The target, a predicted SnoaL-like aldol condensation-catalyzing enzyme from Actinomadura madurae: MSAEIKNFVQRALAELIQTGDVDAFGKYLSDDFVHRRPDSTRNRVEWLAALRYALGPLAGMRVEILHVLADGDRVVMHSRRGLPGGPEIVVVDVLRVQDGLVAEVWEIIEPVAQAAAHLEWWETAGR

The starting design, a 78-residue minibinder: MKKLTKKEEKELKKLAKKAMFFIVDYANENDDYEYLNAYMKGITENGLPSDEVYEKAVEKYGDKELKKLVKAIKKILK

Structure prediction before any mutation:
Amino acid sequence: MSAEIKNFVQRALAELIQTGDVDAFGKYLSDDFVHRRPDSTRNRVEWLAALRYALGPLAGMRVEILHVLADGDRVVMHSRRGLPGGPEIVVVDVLRVQDGLVAEVWEIIEPVAQAAAHLEWWETAGR
Amino acid sequence: MKKLTKKEEKELKKLAKKAMFFIVDYANENDDYEYLNAYMKGITENGLPSDEVYEKAVEKYGDKELKKLVKAIKKILK
Repeated sequence: MSAEIKNFVQRALAELIQTGDVDAFGKYLSDDFVHRRPDSTRNRVEWLAALRYALGPLAGMRVEILHVLADGDRVVMHSRRGLPGGPEIVVVDVLRVQDGLVAEVWEIIEPVAQAAAHLEWWETAGR
Repeated sequence: MKKLTKKEEKELKKLAKKAMFFIVDYANENDDYEYLNAYMKGITENGLPSDEVYEKAVEKYGDKELKKLVKAIKKILK
């Protein structure tokens, strides 16, 4: 059911943001959980440790959810975030749910200030 | 700022979590993230959502259980 898997993922993330309780958040992750970015991969222990460190510096990060989509065992969250004292970013998270737990997250982050970096490739500058 | 007892803080967290879950479910069911985004902005900026967010969510969702939760939350914060 698409709504059920979306609700599960969003409740877990919203609870983390509301409480800051990383240990409670960890119970939503499978033992073999993996967090992936284009340049890094972290297992469950490494990811939860990184998250615990990030909550301090990222306290006050604004999150605006733009879309949440689900297909099969995957949820896609498309959001815009404002880093404290820093740039705006657009984030796409692709989460895979297995056996009622989050087993995998792929995360793509694009800083808004750098979004134009590839526009010369696509746009007609110098045609 | 209103001071809360430890008992009141524990009860508020319990009720707020339940209300948050209603708002999450509404957003996903209706593809409408306005109230969820406003809720989380209140948490980030002020540590708690505004009364307006709760009242608009109750009005839009029309759920008796959400209305009871919001009433109980407001009683604690009063």

The site includes a helical stretch of the target, from K6 to T19, and a loop and strand running from G60 to V68. The binder faces it with helices 1 and 2. All structures and binding changes here are a model's predictions, not experimental observations. Each trial is compared with the baseline, the best design so far, and every swap is in the binder.

Trial 1. What do F21→Y and V24→E in helix 1, with E45→N in helix 2, do to the starting design?

Result: The variant scores far below it and cannot be placed reliably on the target. In the baseline, F21 lies against target R11, V24 lies against target Q10 and R11, and E45 has no lasting contact. Burying a charge at 24 may be costly, but the three swaps cannot be separated.

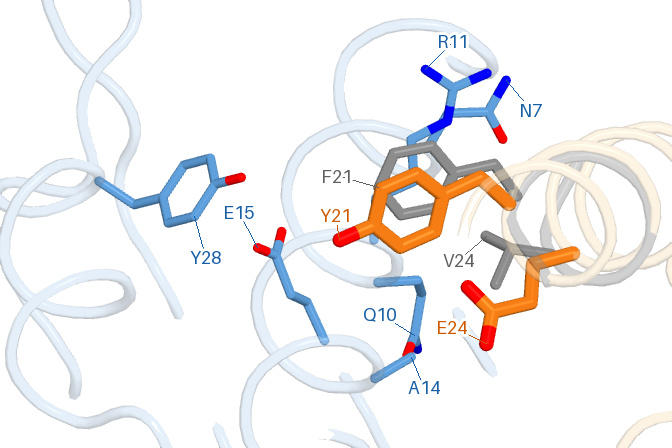
V24→E and F21→Y overlaid on the earlier pose near target Q10 and R11, with old side chains gray, new ones orange and target residues blue. In every panel, a dashed line is a polar contact in that particular model; the text counts only contacts that most of the models share.

Trial 2. How does A16→S in helix 1 fare alone?

Result: Computed binding is essentially unchanged, and the baseline stays. Alanine and serine both only graze target Q18, so the added hydroxyl seems to contribute little.

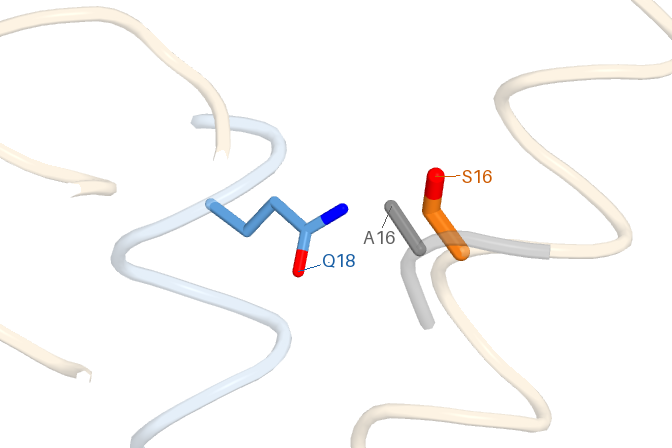
A16→S beside target Q18.

Trial 3. What if A16→S comes with F22→I in helix 1 and Y33→V and L36→M in helix 2?

Result: The modelled interface improves, and all four swaps enter the baseline. S16 now hydrogen-bonds to target Q18, while position 22 still has no regular partner. Y33 rested on target I65 and V68, whereas valine only brushes I65. M36 keeps leucine's hydrophobic contact with I65. Binder N28 and E29 gain hydrogen bonds to target Q10 and N7, as D25 loses its bond to N7. No single swap can take the credit, but a large ring at 33 appears dispensable.

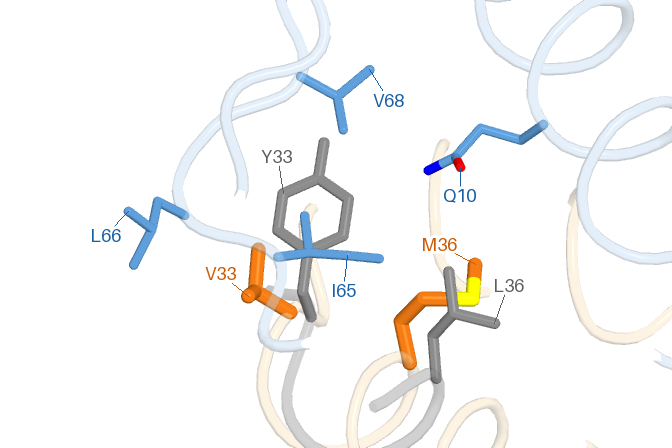
Y33→V and L36→M near target Q10, I65 and V68.

Trial 4. What is the effect of V33→P in helix 2?

Result: It is predicted to destabilize the complex severely, leaving no dependable pose. Valine's contact with target I65 was marginal, so the likelier cause lies in the backbone: proline lacks an amide hydrogen and may distort the helix.

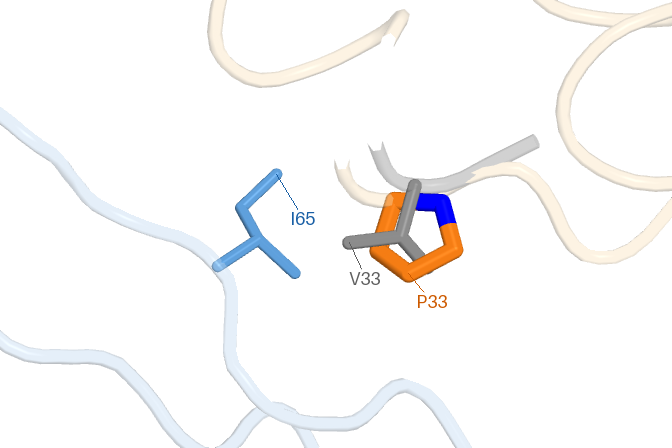
V33→P beside target I65.

Trial 5. How do V24→E, Y39→F and I43→V in the helices combine with L48→D in a loop?

Result: The set is computed to be highly unfavorable, and the binder's position becomes uncertain. Besides putting a charge on the face that meets target Q10 and R11, it removes the hydroxyl that bonded to target Q18 and shortens I43, which covered target A14, I17 and Q18. L48 only skimmed Q18. V24→E is shared with trial 1, which makes it a suspect without isolating it.

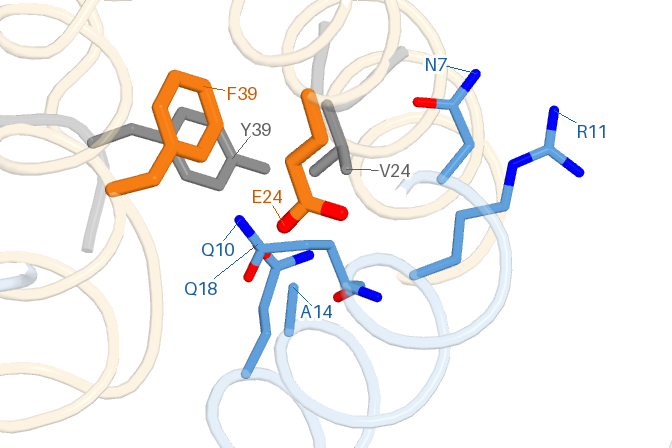
V24→E and Y39→F overlaid on the earlier pose near target Q10, R11 and Q18.

Trial 6. What does V24→I in helix 1 do?

Result: The variant scores level with the baseline, so valine stays. Isoleucine meets the same target residues, Q10 and R11, suggesting room for one more carbon. Binder E29 and Y39 lose their hydrogen bonds to target N7 and Q18 at no evident net cost.

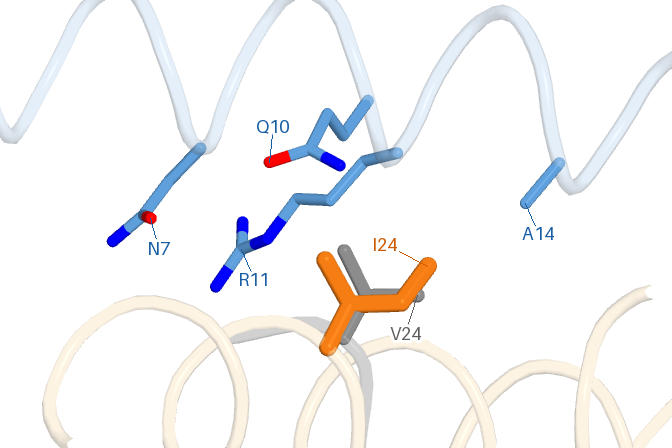
V24→I near target Q10 and R11.

Trial 7. What happens with Y39→F alone, in helix 2?

Result: Computed binding goes up, and F39 is carried forward. Tyrosine hydrogen-bonded to target Q18, while phenylalanine has no persistent target contact. However, binder M40 now reaches target A14 and the backbone of binder G47 bonds to Q18, although N28 loses its bond to target Q10. Removing the hydroxyl may let helix 2 settle more snugly.

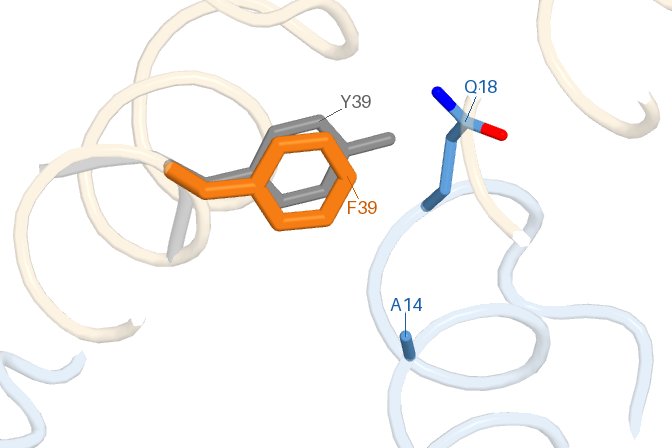
Y39→F near target A14 and Q18.

Trial 8. How does the design respond to M40→G in helix 2?

Result: The modelled interface deteriorates sharply. Methionine covered the nonpolar target residues A14 and I17, and glycine has no side chain to do so. Binder I43 also loses target A14, and G47 loses its bond to target Q18. An exposed hydrophobic patch and a floppier helix could both contribute.

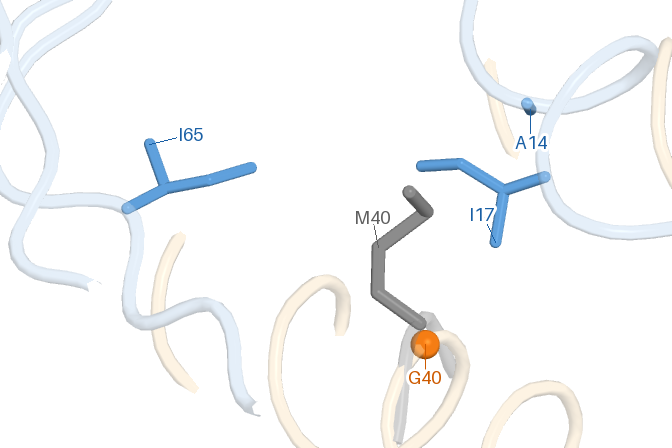
M40→G near target A14, I17 and I65.

Trial 9. What follows from M20→K, V24→E and D25→S, all in helix 1?

Result: The variant scores far below the baseline, with no trustworthy binding arrangement. M20 lay across target A14, E15 and Q18, and D25 touched target N7 and formed a salt bridge with target R11. Two nonpolar contact residues become charged, and serine cannot keep the bridge. Glutamate at 24 again accompanies a large drop, despite the positive R11 nearby.

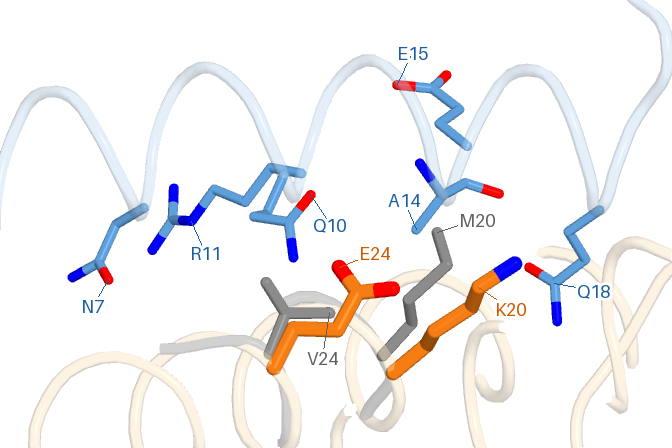
V24→E and M20→K overlaid on the earlier pose near target R11, A14 and E15.

Trial 10. What about K17→V and M20→A in helix 1, with Y35→F in helix 2?

Result: Computed binding goes up substantially, and all three swaps are kept. V17 still touches target E15 but gives up lysine's salt bridge. A20 only grazes target A14 and Q18, where methionine made fuller contact, and position 35 has no regular partner before or after. Meanwhile binder F39 reaches A14, the S16 backbone bonds to Q18, and N28 bonds to target N7. Smaller side chains may let helix 1 sit closer, though the swaps' separate contributions are unknown.

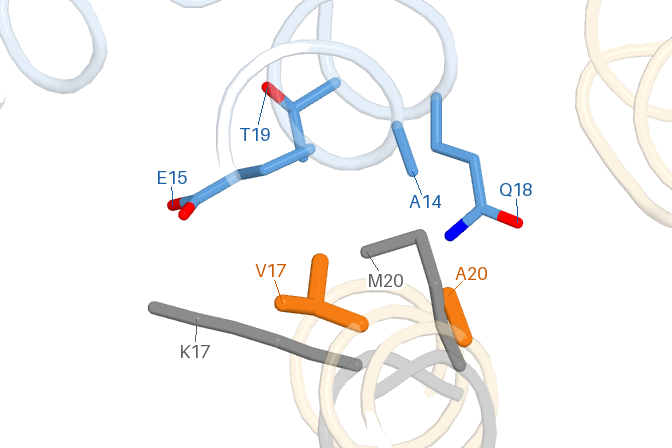
M20→A and K17→V near target A14, E15 and Q18.

Trial 11. How do N37→Y and T44→V in helix 2 change things?

Result: The pair is predicted to stabilize the complex and joins the baseline. N37 touched target E64 and I65 and bonded to the I65 backbone. Tyrosine extends along target I65, H67 and V68 and bonds to the V68 backbone. At 44, contact with target I17 and a bond to the target M61 backbone give way to valine lying against target M61 and V63. Binder K13 and D25 also gain bonds to the target T19 backbone and target N7. Together, the swaps plausibly cover the strand's nonpolar surface better.

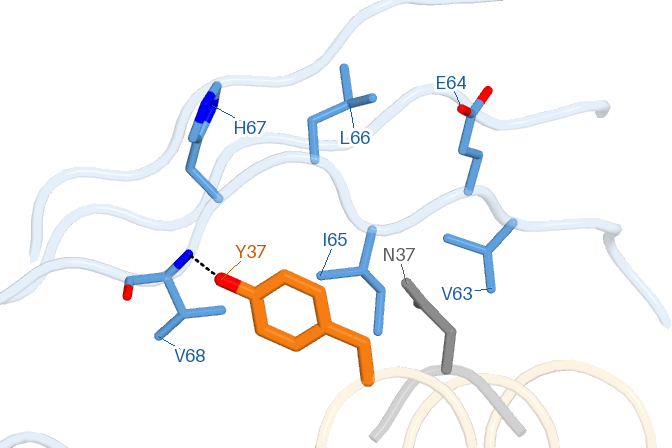
N37→Y along target I65, H67 and V68.

Trial 12. What comes of F21→Y, M36→F, I43→F and Y54→F, spread over all three helices?

Result: The modelled interface deteriorates badly, and no clear pose emerges. F21 lay against target R11 and E15, M36 against target Q10, and I43 against target I17 and Q18, which Y54 only brushed. New rings at 36 and 43 may crowd the interface. The hydroxyl at 21, also present in trial 1, is another possible cause.

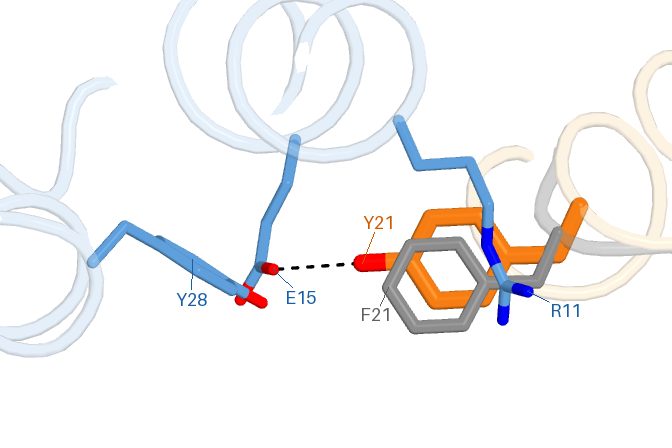
F21→Y near target R11 and E15.

Trial 13. What does V24→Y in helix 1 do by itself?

Result: It is computed to be strongly unfavorable, and the binder has no well-defined placement. Valine fits against target N7 and R11. Since isoleucine was tolerated earlier, this space probably accepts a compact aliphatic side chain but not a bulky ring with a polar tip.

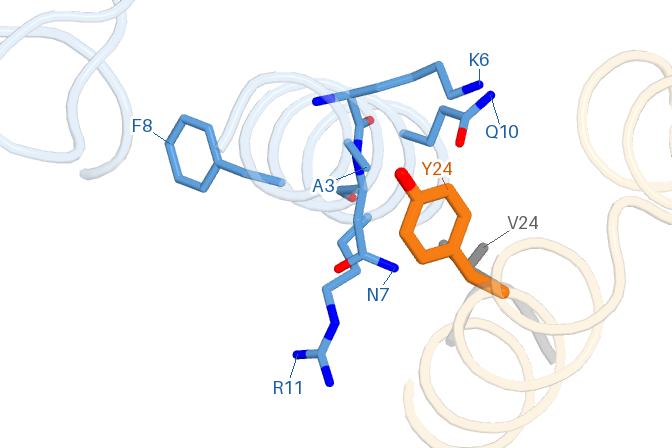
V24→Y overlaid on the earlier pose near target N7, Q10 and R11.

Trial 14. How does the combination of V17→I, D25→S, Y37→Q and Y54→F fare?

Result: Computed binding goes down steeply, and the pose is unresolved. V17→I beside target E15 and Y54→F near target Q18 are chemically mild. The likelier costs are losing D25, with its links to target N7 and R11, and losing the ring that spans target I65, H67 and V68.

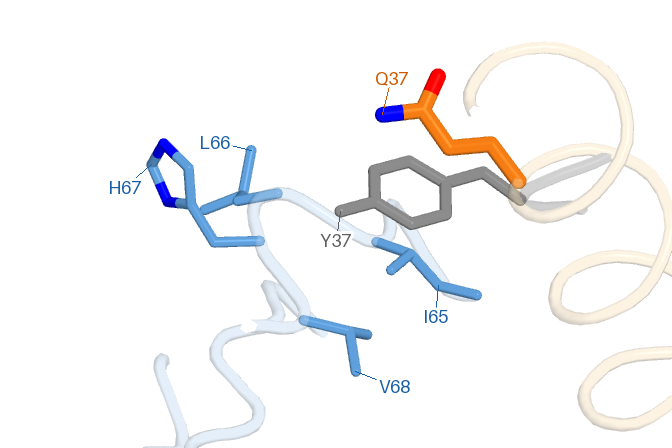
Y37→Q overlaid on the earlier pose along target I65, H67 and V68.

Trial 15. What is the effect of M36→K and K41→S in helix 2?

Result: The pair scores far below the baseline. Methionine rested on target Q10, whereas K36 brings a positive charge close to target K6, where repulsion is likely. K41 lay against target V63 and bonded to its backbone, while serine bonds to the target I65 backbone instead. Binder M40 and V44 also lose contact with target A14 and M61. Either swap could be responsible.

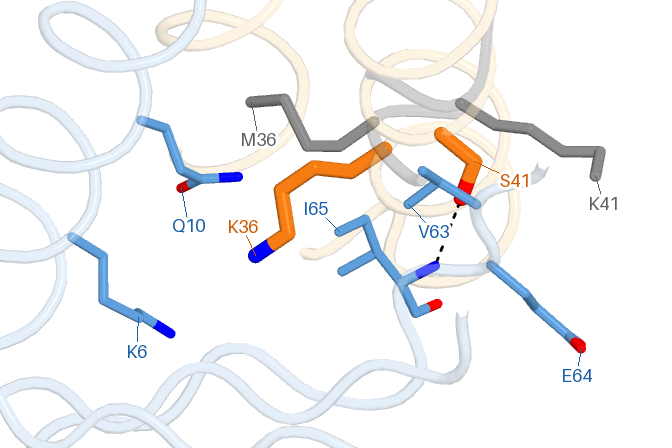
K41→S and M36→K near target K6, Q10, V63 and I65.

Trial 16. What happens when S16→T and N28→M in helix 1 accompany Y37→I in helix 2?

Result: The swaps are predicted to destabilize the complex greatly, and no reliable pose is found. S16 bonded to target Q18 through its backbone, which threonine could in principle still do. Methionine, however, cannot replace the hydrogen bond from N28 to target Q10, and isoleucine lacks tyrosine's reach toward target V68. Those two losses are plausible causes.

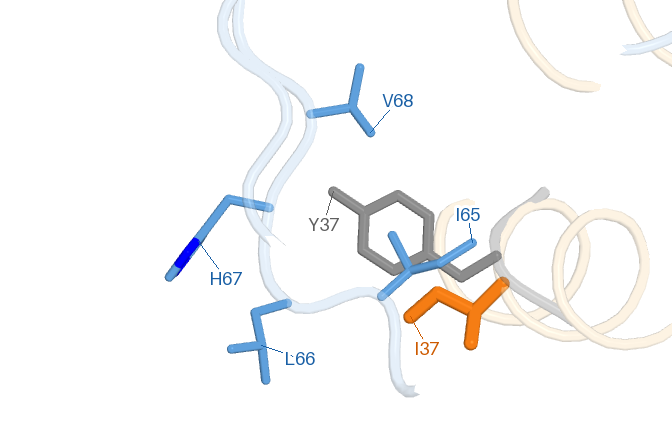
Y37→I overlaid on the earlier pose along target I65, H67 and V68.

Trial 17. What do K13→D and D25→M in helix 1 do alongside E45→Q in helix 2?

Result: The modelled interface deteriorates drastically, with the binder's location left in doubt. K13 bonded to the target T19 backbone. D25 formed a salt bridge with target R11, and E45 formed one with target R62 while bonding to the target V63 backbone. Reversing one charge and removing both arginine partners probably spoils the electrostatic match.

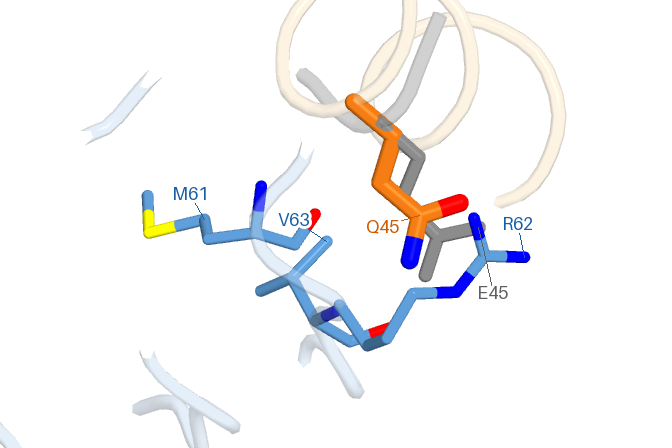
E45→Q overlaid on the earlier pose near target R62 and V63.

Trial 18. How does the design respond to N28→H in helix 1 and I43→L in helix 2?

Result: Computed binding goes down by a wide margin, and the model cannot settle on a pose. N28 touched target N7 and bonded to target Q10, while I43 lay against target I17 and Q18. Both swaps are fairly conservative, and the contacts do not explain so large a drop.

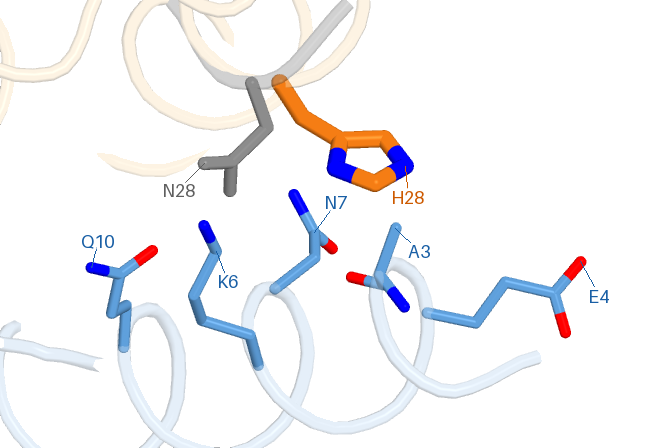
N28→H overlaid on the earlier pose near target K6, N7 and Q10.

The best design overall is that of trial 11, which also carries the swaps from trials 3, 7 and 10. It scores far above the start, and its interface is predicted with confidence.

Its sequence: MKKLTKKEEKELKKLSVKAAFIIVDYANENDDVEFMYAFMKGIVENGLPSDEVYEKAVEKYGDKELKKLVKAIKKILK

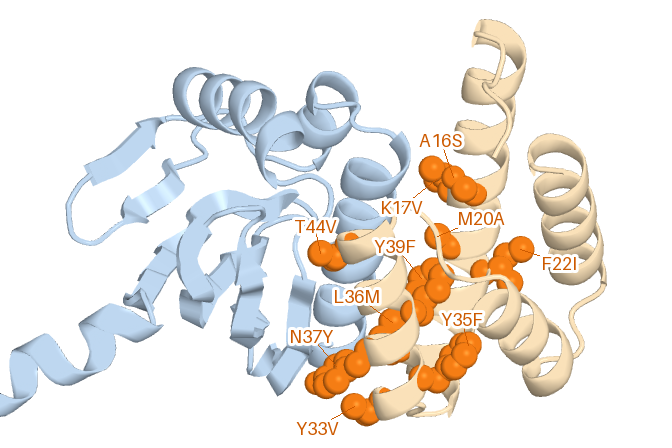
The whole final complex, with the target pale blue, the binder pale orange and side chains that differ from the start as orange spheres.

Against this target, the predictions favor a close-fitting nonpolar center with polar partners around it. On binder helix 1, that means a compact valine or isoleucine at 24, facing target N7 and R11, and F21 against target R11 and E15. The small V17 and A20 are favored as part of a group. On helix 2, M40 covers target A14, I43 meets target I17 and Q18, and phenylalanine is preferred to tyrosine at 39. Y37 and V44, favored as a pair, cover the target from M61 to V68.

Around this center, the best design sets acidic D25 and E45 against target R11 and R62, polar N28 against target Q10, and K13 and K41 against the target backbone. These were changed only in combination, so their individual worth is less certain.

The predictions most clearly disfavor tyrosine at 24, proline at 33 and glycine at 40. Combined swaps also argue against glutamate at 24, a positive charge at 36 near target K6, and giving up D25 or Y37.